The target is a MarR family DNA-binding transcriptional regulator from Bacillales.

Target sequence: MHDTRDEAIGLFTSNTVKNIIRYLSVNIKNYDITPEQWTVLKRLSENDGINQKELANKAEKDQPTVTRILDILERKELVIKKKNEEDRRSFILFITDKGTALKEELTPVIEALWEENILAGISEEELEVYRKVLVKMNENLEKC

Starting nanobody, numbered sequentially along the chain: EVQLVESGGGLVQAGGSLRLSCVASGITLGNGPHAWYRQPPGNERDWVATIAADFVGYADSVKGRFTVSRDNAKNTLYLQMNSLEPEDTATYYCWDPKNKIWGQGTLVTVSS

Here is the predicted structure of the unmutated complex.
Amino acid sequence: MHDTRDEAIGLFTSNTVKNIIRYLSVNIKNYDITPEQWTVLKRLSENDGINQKELANKAEKDQPTVTRILDILERKELVIKKKNEEDRRSFILFITDKGTALKEELTPVIEALWEENILAGISEEELEVYRKVLVKMNENLEKC
Amino acid sequence: EVQLVESGGGLVQAGGSLRLSCVASGITLGNGPHAWYRQPPGNERDWVATIAADFVGYADSVKGRFTVSRDNAKNTLYLQMNSLEPEDTATYYCWDPKNKIWGQGTLVTVSS
Repeated sequence: MHDTRDEAIGLFTSNTVKNIIRYLSVNIKNYDITPEQWTVLKRLSENDGINQKELANKAEKDQPTVTRILDILERKELVIKKKNEEDRRSFILFITDKGTALKEELTPVIEALWEENILAGISEEELEVYRKVLVKMNENLEKC
Repeated sequence: EVQLVESGGGLVQAGGSLRLSCVASGITLGNGPHAWYRQPPGNERDWVATIAADFVGYADSVKGRFTVSRDNAKNTLYLQMNSLEPEDTATYYCWDPKNKIWGQGTLVTVSS
């Protein structure tokens, strides 16, 4: 299939995201956590004591995805689910001491991977333009 | 053969300081992630500090008192421990997550 210029931009963006996720996955594999699991854990650490709907929103993921990830994190003893006395269909979610320790340990590793590798050689000016382009694209796509 | 060898432990009075060293051989520390852990007597190993490139992180219990650093010319990881408390008594280990290698540990005992 022959792509137009604009379709090529979409393919480059999609491939770049896949490459970033693959790169992060490989480099944090020995911490026994995936990039998606990291995102959920980090958002919970910033917003302890929220329900799964709120966490899904903050992690910018759909609820089924967040529910699957939470089950994995619970099995790893990184989070706990407590019964919601006011809504028995939901859980109140908390990070554990083990989860906090992992989040704190991995934060500088993730920062280094971004600053020293993924974003190496890209100026702050270039990143700001890129951010503005992404914001504009998302605004164009929002309809309500 | 890949090895991590810690040194610098010993007996110190509360309020004192120690500097731990972890010399790597068979690998180059480089900018890769490395960490210090500690195991208090009769307890599990706890994370203490991590360094990756110029980014560092610390457990809450040691923030402001401990400093992790690396000297790539000497292929050595350091942990500067200040304002030591009896609760800091533990065997301290350096950890290479890439190769899944622990050092042998160095004992730090903090007396009151």

All structures and binding effects here are computed rather than measured, so they may be mistaken.

## Round 1: T50N/A53G

Both mutations fall in the binder's CDR2, where Thr50 rests against target Pro108 and Ala53 against target Glu116. With T50N/A53G, the binder's predicted hold on the target loosens. The variant has no reliable placement, so its contacts cannot be read, and either mutation could be responsible. The starting design remains the incumbent, our best design so far.

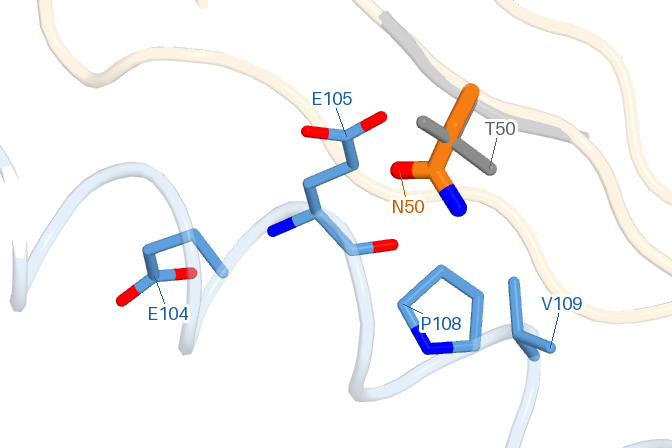
T50N overlaid on the earlier pose near target Glu105, Pro108 and Val109, with the old side chain gray, the new one orange and target residues blue. The close-ups each come from a single predicted structure, whose polar contacts are dashed; the description keeps to bonds found in a majority of the models.

## Round 2: H34S/A52T

Binder His34, in CDR1, has no consistent target contact, while Ala52, in CDR2, lies against target Val109. When H34S/A52T is applied, contact with the target is predicted to weaken. No dependable pose emerges. Threonine may crowd Val109, or losing histidine may disturb the binder's own structure. Neither mutation is kept.

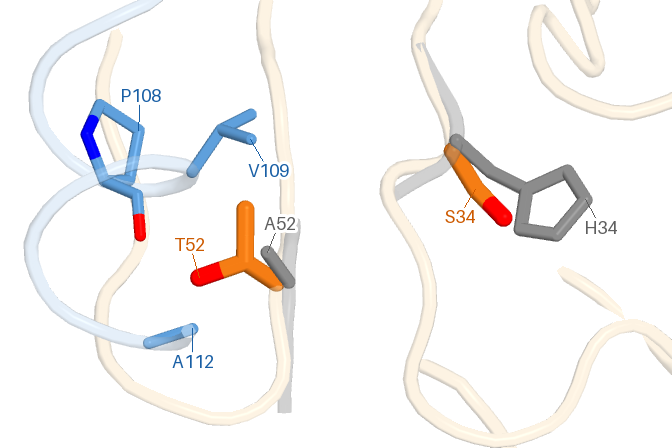
H34S/A52T overlaid on the earlier pose, with target Pro108, Val109 and Ala112.

## Round 3: A53G/P97A

Binder Ala53 touches target Glu116. Pro97, in CDR3, sits against target Tyr31 and makes a backbone hydrogen bond with target Asn30. Basically, A53G/P97A pushes predicted binding upward, and this variant becomes the incumbent.

Ala97 preserves both of proline's contacts. Gly53 only grazes target Ala112 and Glu116, but binder Asp54 now meets Glu116 and gains a backbone hydrogen bond to it, despite their shared negative charge. Both mutations allow more backbone freedom, which may help the loops settle, but their contributions cannot be separated.

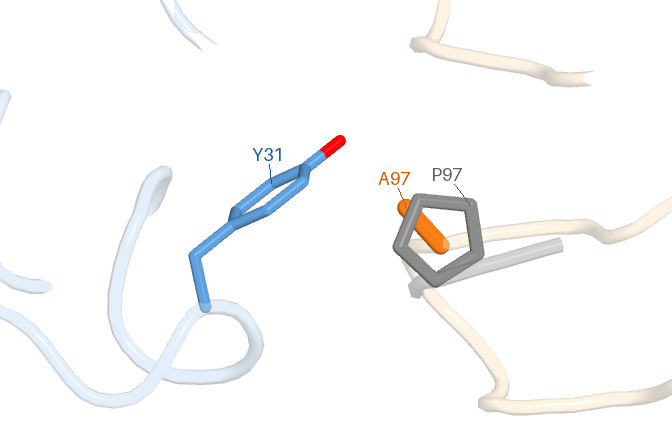
P97A beside target Tyr31.

## Round 4: F55K

Binder Phe55, in CDR2, spreads across a target helix, touching Pro108, Glu111, Ala112, Glu115 and Glu116. With F55K, the modelled hold is about unchanged, and the incumbent stays.

Lys55 still lies along Pro108, Glu111 and Ala112, and it forms a salt bridge with Glu115. This looks like an even trade: lysine's hydrocarbon stem replaces some of the ring's packing, and its charge makes up the rest.

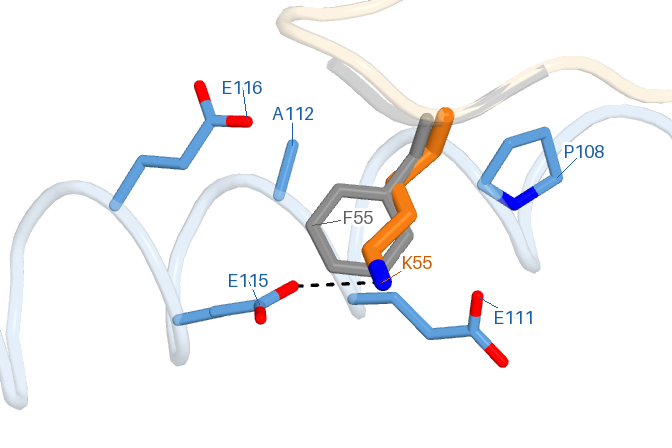
F55K with target Pro108, Glu111, Ala112, Glu115 and Glu116.

## Round 5: T50N

Here binder Thr50, the neighbor of target Pro108, changes alone. When T50N is applied, contact with the target should weaken sharply, according to the prediction. The variant lacks a trustworthy pose and is dropped. Threonine presents a methyl group to the nonpolar proline ring, and asparagine's polar amide is probably a poor substitute.

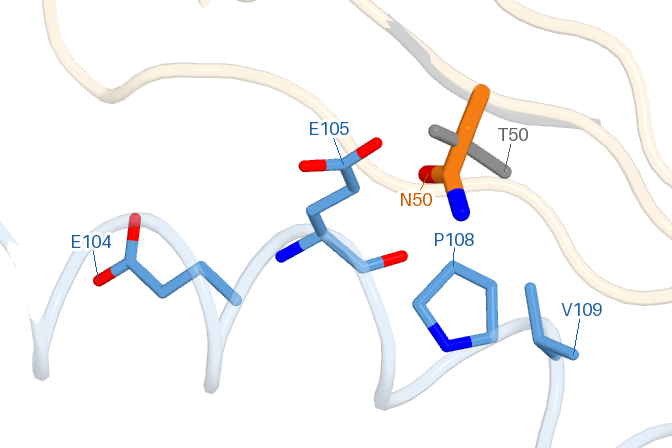
T50N overlaid on the earlier pose, with target Glu104, Glu105, Pro108 and Val109.

## Round 6: T50A/F55Q

Binder Thr50 and Phe55 both touch target Pro108, with Phe55 reaching on toward Glu116. Basically, T50A/F55Q pushes computed binding far downward, so the incumbent stands. The complex has no convincing arrangement. Both mutations remove nonpolar surface around Pro108, a plausible cause, though we cannot apportion the loss.

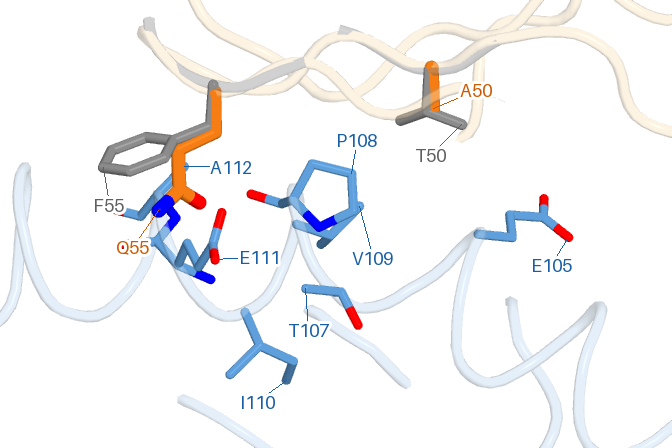
T50A/F55Q overlaid on the earlier pose, along the target stretch from Glu105 to Ala112.

## Round 7: Y58W/K100G

Binder Tyr58, in CDR2, just brushes target Glu104, and Lys100, in CDR3, leans on target Asn30. With Y58W/K100G, the predicted hold stays much the same, and neither mutation is carried forward.

Trp58 is as marginal a contact as tyrosine was. Gly100 hardly reaches Asn30, but binder Trp95 now packs there, perhaps making up for the missing lysine.

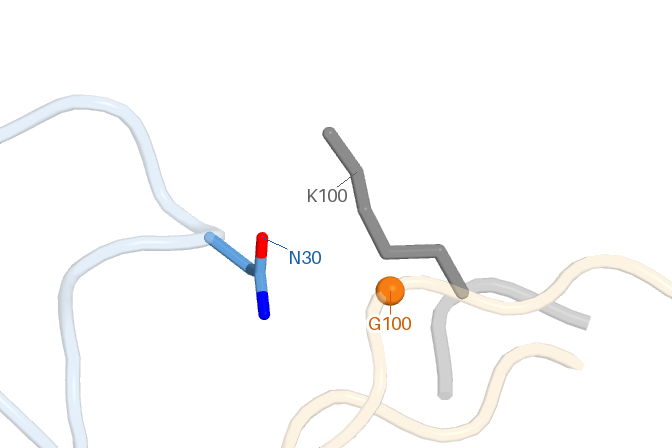
K100G beside target Asn30.

## Round 8: F55A/K98T

Binder Phe55 covers the target helix from Pro108 to Glu116, while Lys98, in CDR3, makes a backbone hydrogen bond with target Asn30. When F55A/K98T is applied, contact is expected to weaken greatly. No reliable pose is found, and the pair is discarded. Alanine is probably too short to replace the ring, although branched threonine could also distort CDR3.

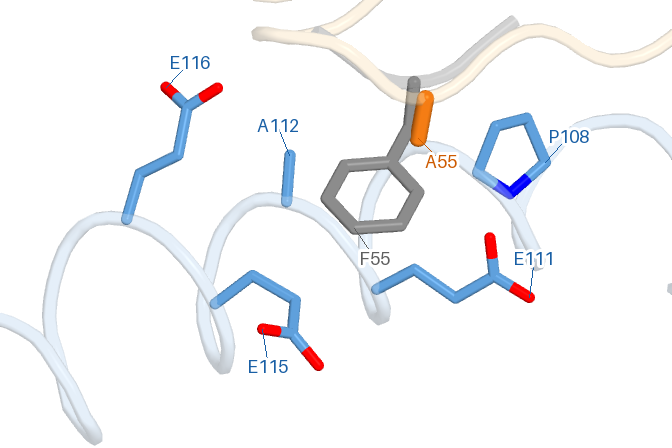
F55A with target Pro108, Glu111, Ala112, Glu115 and Glu116.

## Round 9: A52V

The methyl group of binder Ala52 meets target Val109. Basically, A52V pushes predicted binding steeply downward, leaving the incumbent in place. The variant cannot be positioned with confidence. Valine is nonpolar like its partner, so the likely problem is space. Threonine, part of round 2's loss, has a similar branched shape.

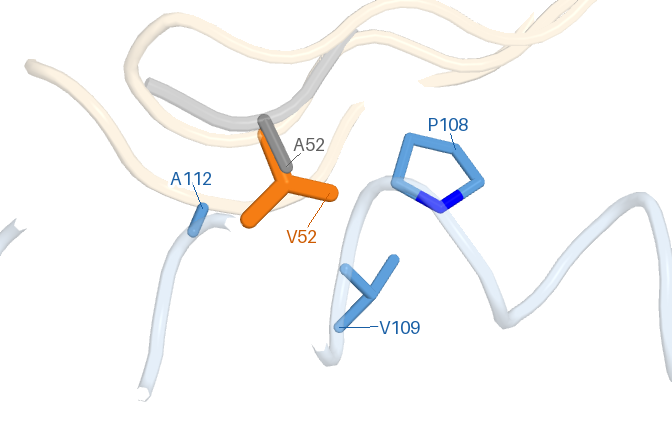
A52V overlaid on the earlier pose, with target Pro108, Val109 and Ala112.

## Round 10: V56I/G57D

Binder Val56 and Gly57, both in CDR2, make only glancing contact with target Pro108. With V56I/G57D, the modelled hold loosens greatly, and both are rejected. There is no dependable pose, and such faint original contacts do not explain the loss. Aspartate might be repelled by target Glu104 and Glu105, or either larger side chain might not fit.

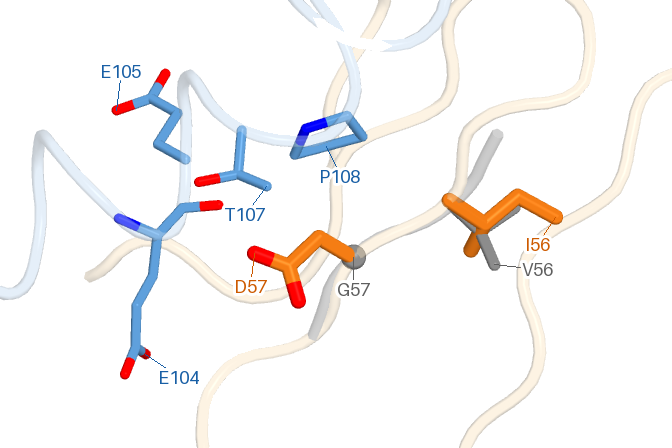
V56I/G57D overlaid on the earlier pose, with target Glu104, Glu105, Thr107 and Pro108.

## Round 11: D54S

Binder Asp54, in CDR2, lies against target Glu116, making a backbone hydrogen bond while placing two negative charges close together. When D54S is applied, contact should strengthen, by the prediction. The new incumbent carries A53G/D54S/P97A.

Ser54 keeps the backbone bond and adds another hydrogen bond to Glu116. The gain likely comes from replacing a repelling carboxylate with a hydroxyl that can donate to the glutamate.

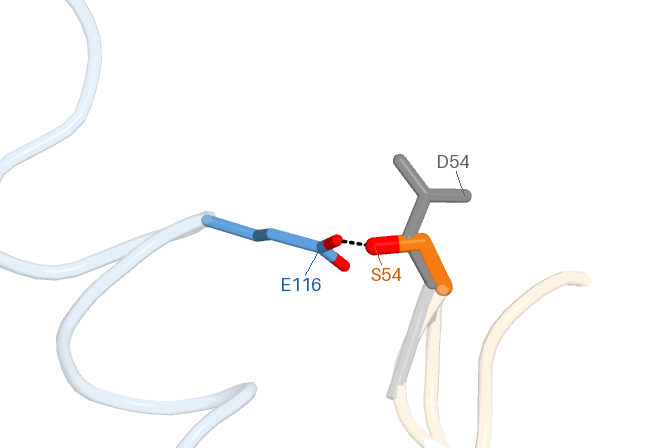
D54S beside target Glu116.

## Round 12: T50N/F55K

Binder Thr50 touches target Pro108, and Phe55 spans the helix from there to Glu116. Basically, T50N/F55K pushes computed binding downward, and the incumbent stays.

Asn50 leaves Pro108 for target Glu105, packing against it and hydrogen bonding to its backbone. Lys55 again pairs with target Glu115. Binder Tyr37 gains packing on Glu105, but binder Pro33 loses target Val109. The new contacts apparently fail to repay the lost nonpolar ones.

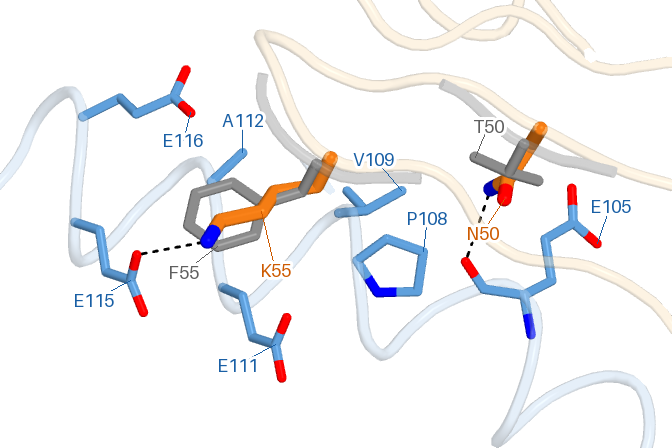
T50N/F55K with target Glu105, Pro108, Val109 and Glu115 among the residues drawn.

## Round 13: T50N

Binder Thr50, still against target Pro108, now changes alone in the Ser54 background. With T50N, the predicted hold loosens drastically. The variant has no credible pose and is set aside. As in round 5, the inference is that asparagine cannot reproduce threonine's fit against proline, and Ser54 does not rescue it.

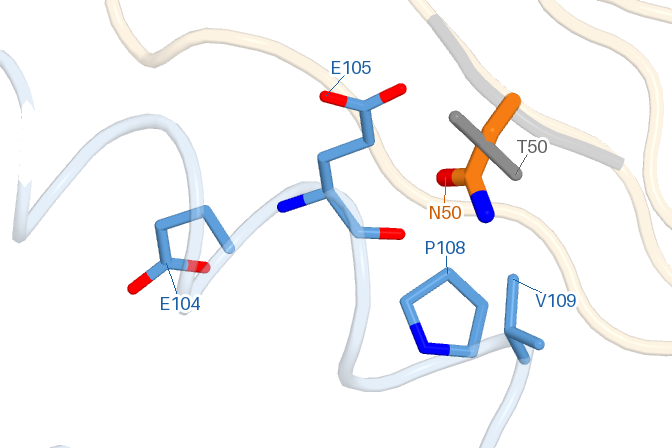
T50N overlaid on the earlier pose, with target Glu104, Glu105, Pro108 and Val109.

## Round 14: F55S

Binder Phe55 contacts target Pro108, Glu111, Ala112, Glu115 and Glu116. When F55S is applied, contact is expected to weaken severely, so the incumbent is retained.

Ser55 reaches only Pro108. Since lysine is tolerated, aromaticity seems dispensable here, but reach does not. Glutamine also appeared in a large loss, albeit with a second mutation, so length alone may not suffice.

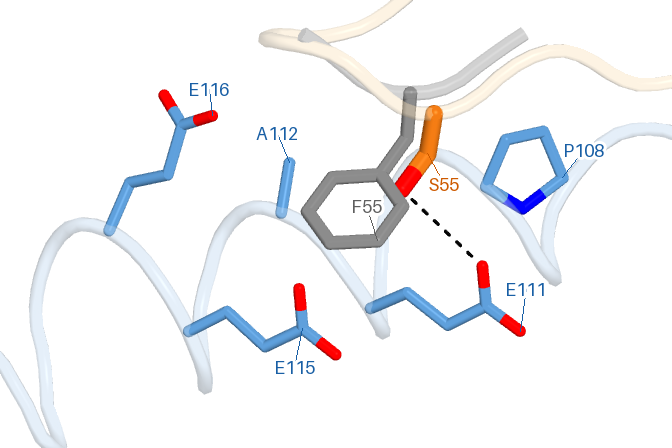
F55S with target Pro108, Glu111, Ala112, Glu115 and Glu116.

## Round 15: T50W/K100E

Binder Thr50 sits against target Pro108, and Lys100 against target Asn30. Basically, T50W/K100E pushes modelled binding far downward, and neither mutation survives. No reliable placement results. Tryptophan may be too bulky for threonine's space, but an effect of Glu100 cannot be excluded.

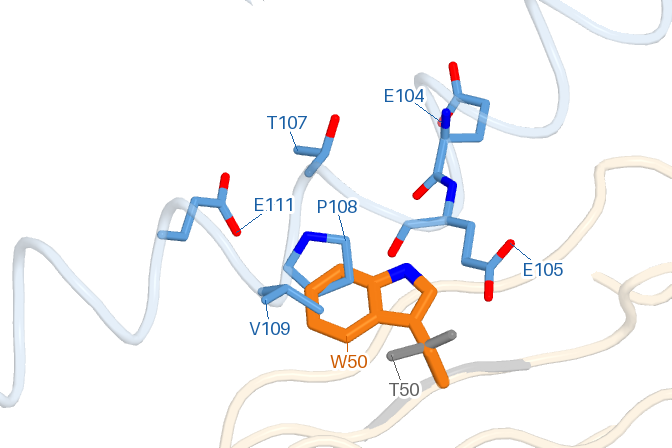
T50W overlaid on the earlier pose, with target Glu105, Pro108, Val109 and their neighbors.

## Round 16: P33D/G53S

Binder Pro33, in CDR1, rests on target Val109, while Gly53 skims target Ala112 and Glu116. With P33D/G53S, the predicted hold loosens greatly, and the incumbent remains. The pose is too uncertain to read. A charged aspartate probably suits the nonpolar valine poorly, and serine may restrict the CDR2 backbone. Either could account for the loss.

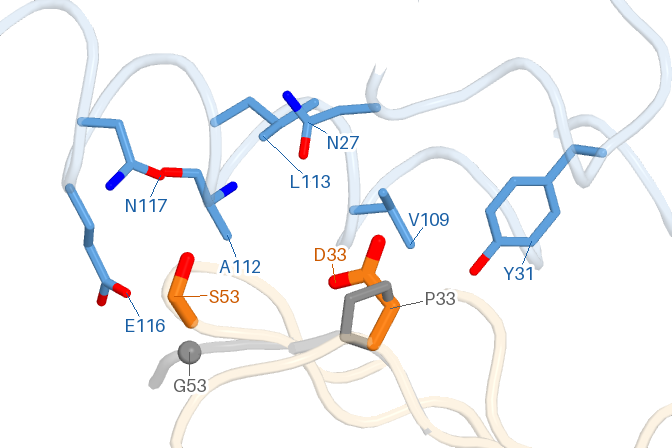
P33D/G53S overlaid on the earlier pose, with target Tyr31, Val109, Ala112 and Glu116 among the residues drawn.

## Round 17: F55K/K100D

Binder Phe55 lies across the target helix from Pro108 to Glu116, and Lys100 touches target Asn30. When F55K/K100D is applied, contact is predicted to strengthen, and this variant becomes the incumbent.

Lys55 packs along target Pro108, Glu111 and Ala112 and forms its salt bridge with Glu115. Asp100 maintains contact with Asn30, joined by binder Trp95. F55K alone was neutral in an earlier background, and K100D is never tested alone, so the gain belongs to the pair.

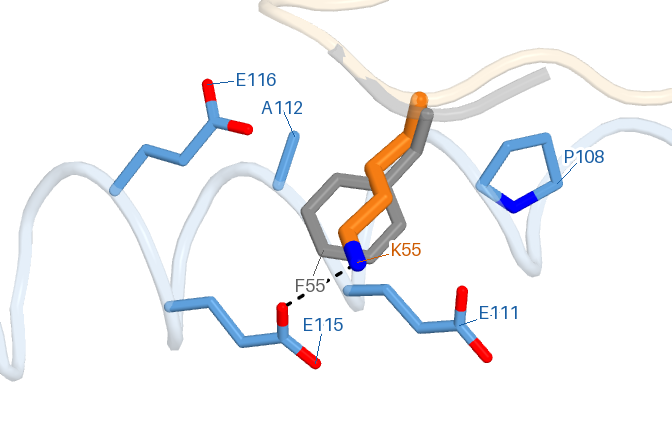
F55K with target Pro108, Glu111, Ala112, Glu115 and Glu116.

## What the target wants

The best design overall carries A53G/D54S/F55K/P97A/K100D. It is predicted to bind far better than the starting nanobody, with moderate confidence in the modelled interface.

Final sequence: EVQLVESGGGLVQAGGSLRLSCVASGITLGNGPHAWYRQPPGNERDWVATIAGSKVGYADSVKGRFTVSRDNAKNTLYLQMNSLEPEDTATYYCWDAKNDIWGQGTLVTVSS

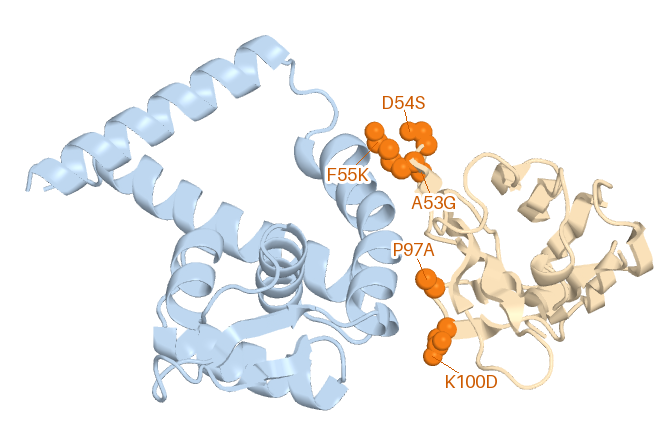
The whole final complex, with the target pale blue, the binder pale orange and side chains that differ from the start as orange spheres.

The site is helical, with a nonpolar core of target Pro108, Val109 and Ala112 bordered by glutamates. Against that core, the predictions favor compact side chains: binder Thr50 on Pro108, and Pro33 and Ala52 on Val109. Binder position 55 calls for a long side chain with nonpolar surface, either phenylalanine or a lysine that also pairs with target Glu115. At binder position 54, they prefer a neutral hydrogen bond donor facing target Glu116, with Gly53 next door in every improved design.

Target Asn30 and Tyr31 are held by binder Trp95, Ala97, Lys98 and Asp100, partly through backbone hydrogen bonds, and position 100 appears fairly tolerant. In the binder's framework, Tyr37 hydrogen bonds to target Glu105 and Trp47 packs against Glu104 and Glu105, while Asp60 sits near the like charge of Glu104. None of those three framework positions is tested.

The predictions argue against asparagine at binder position 50, added bulk at 52, a short side chain at 55 and a negative charge at 54. Other replacements of binder Thr50, and changes to Pro33, Val56 or Gly57, also warrant caution, though that evidence comes only from paired mutations.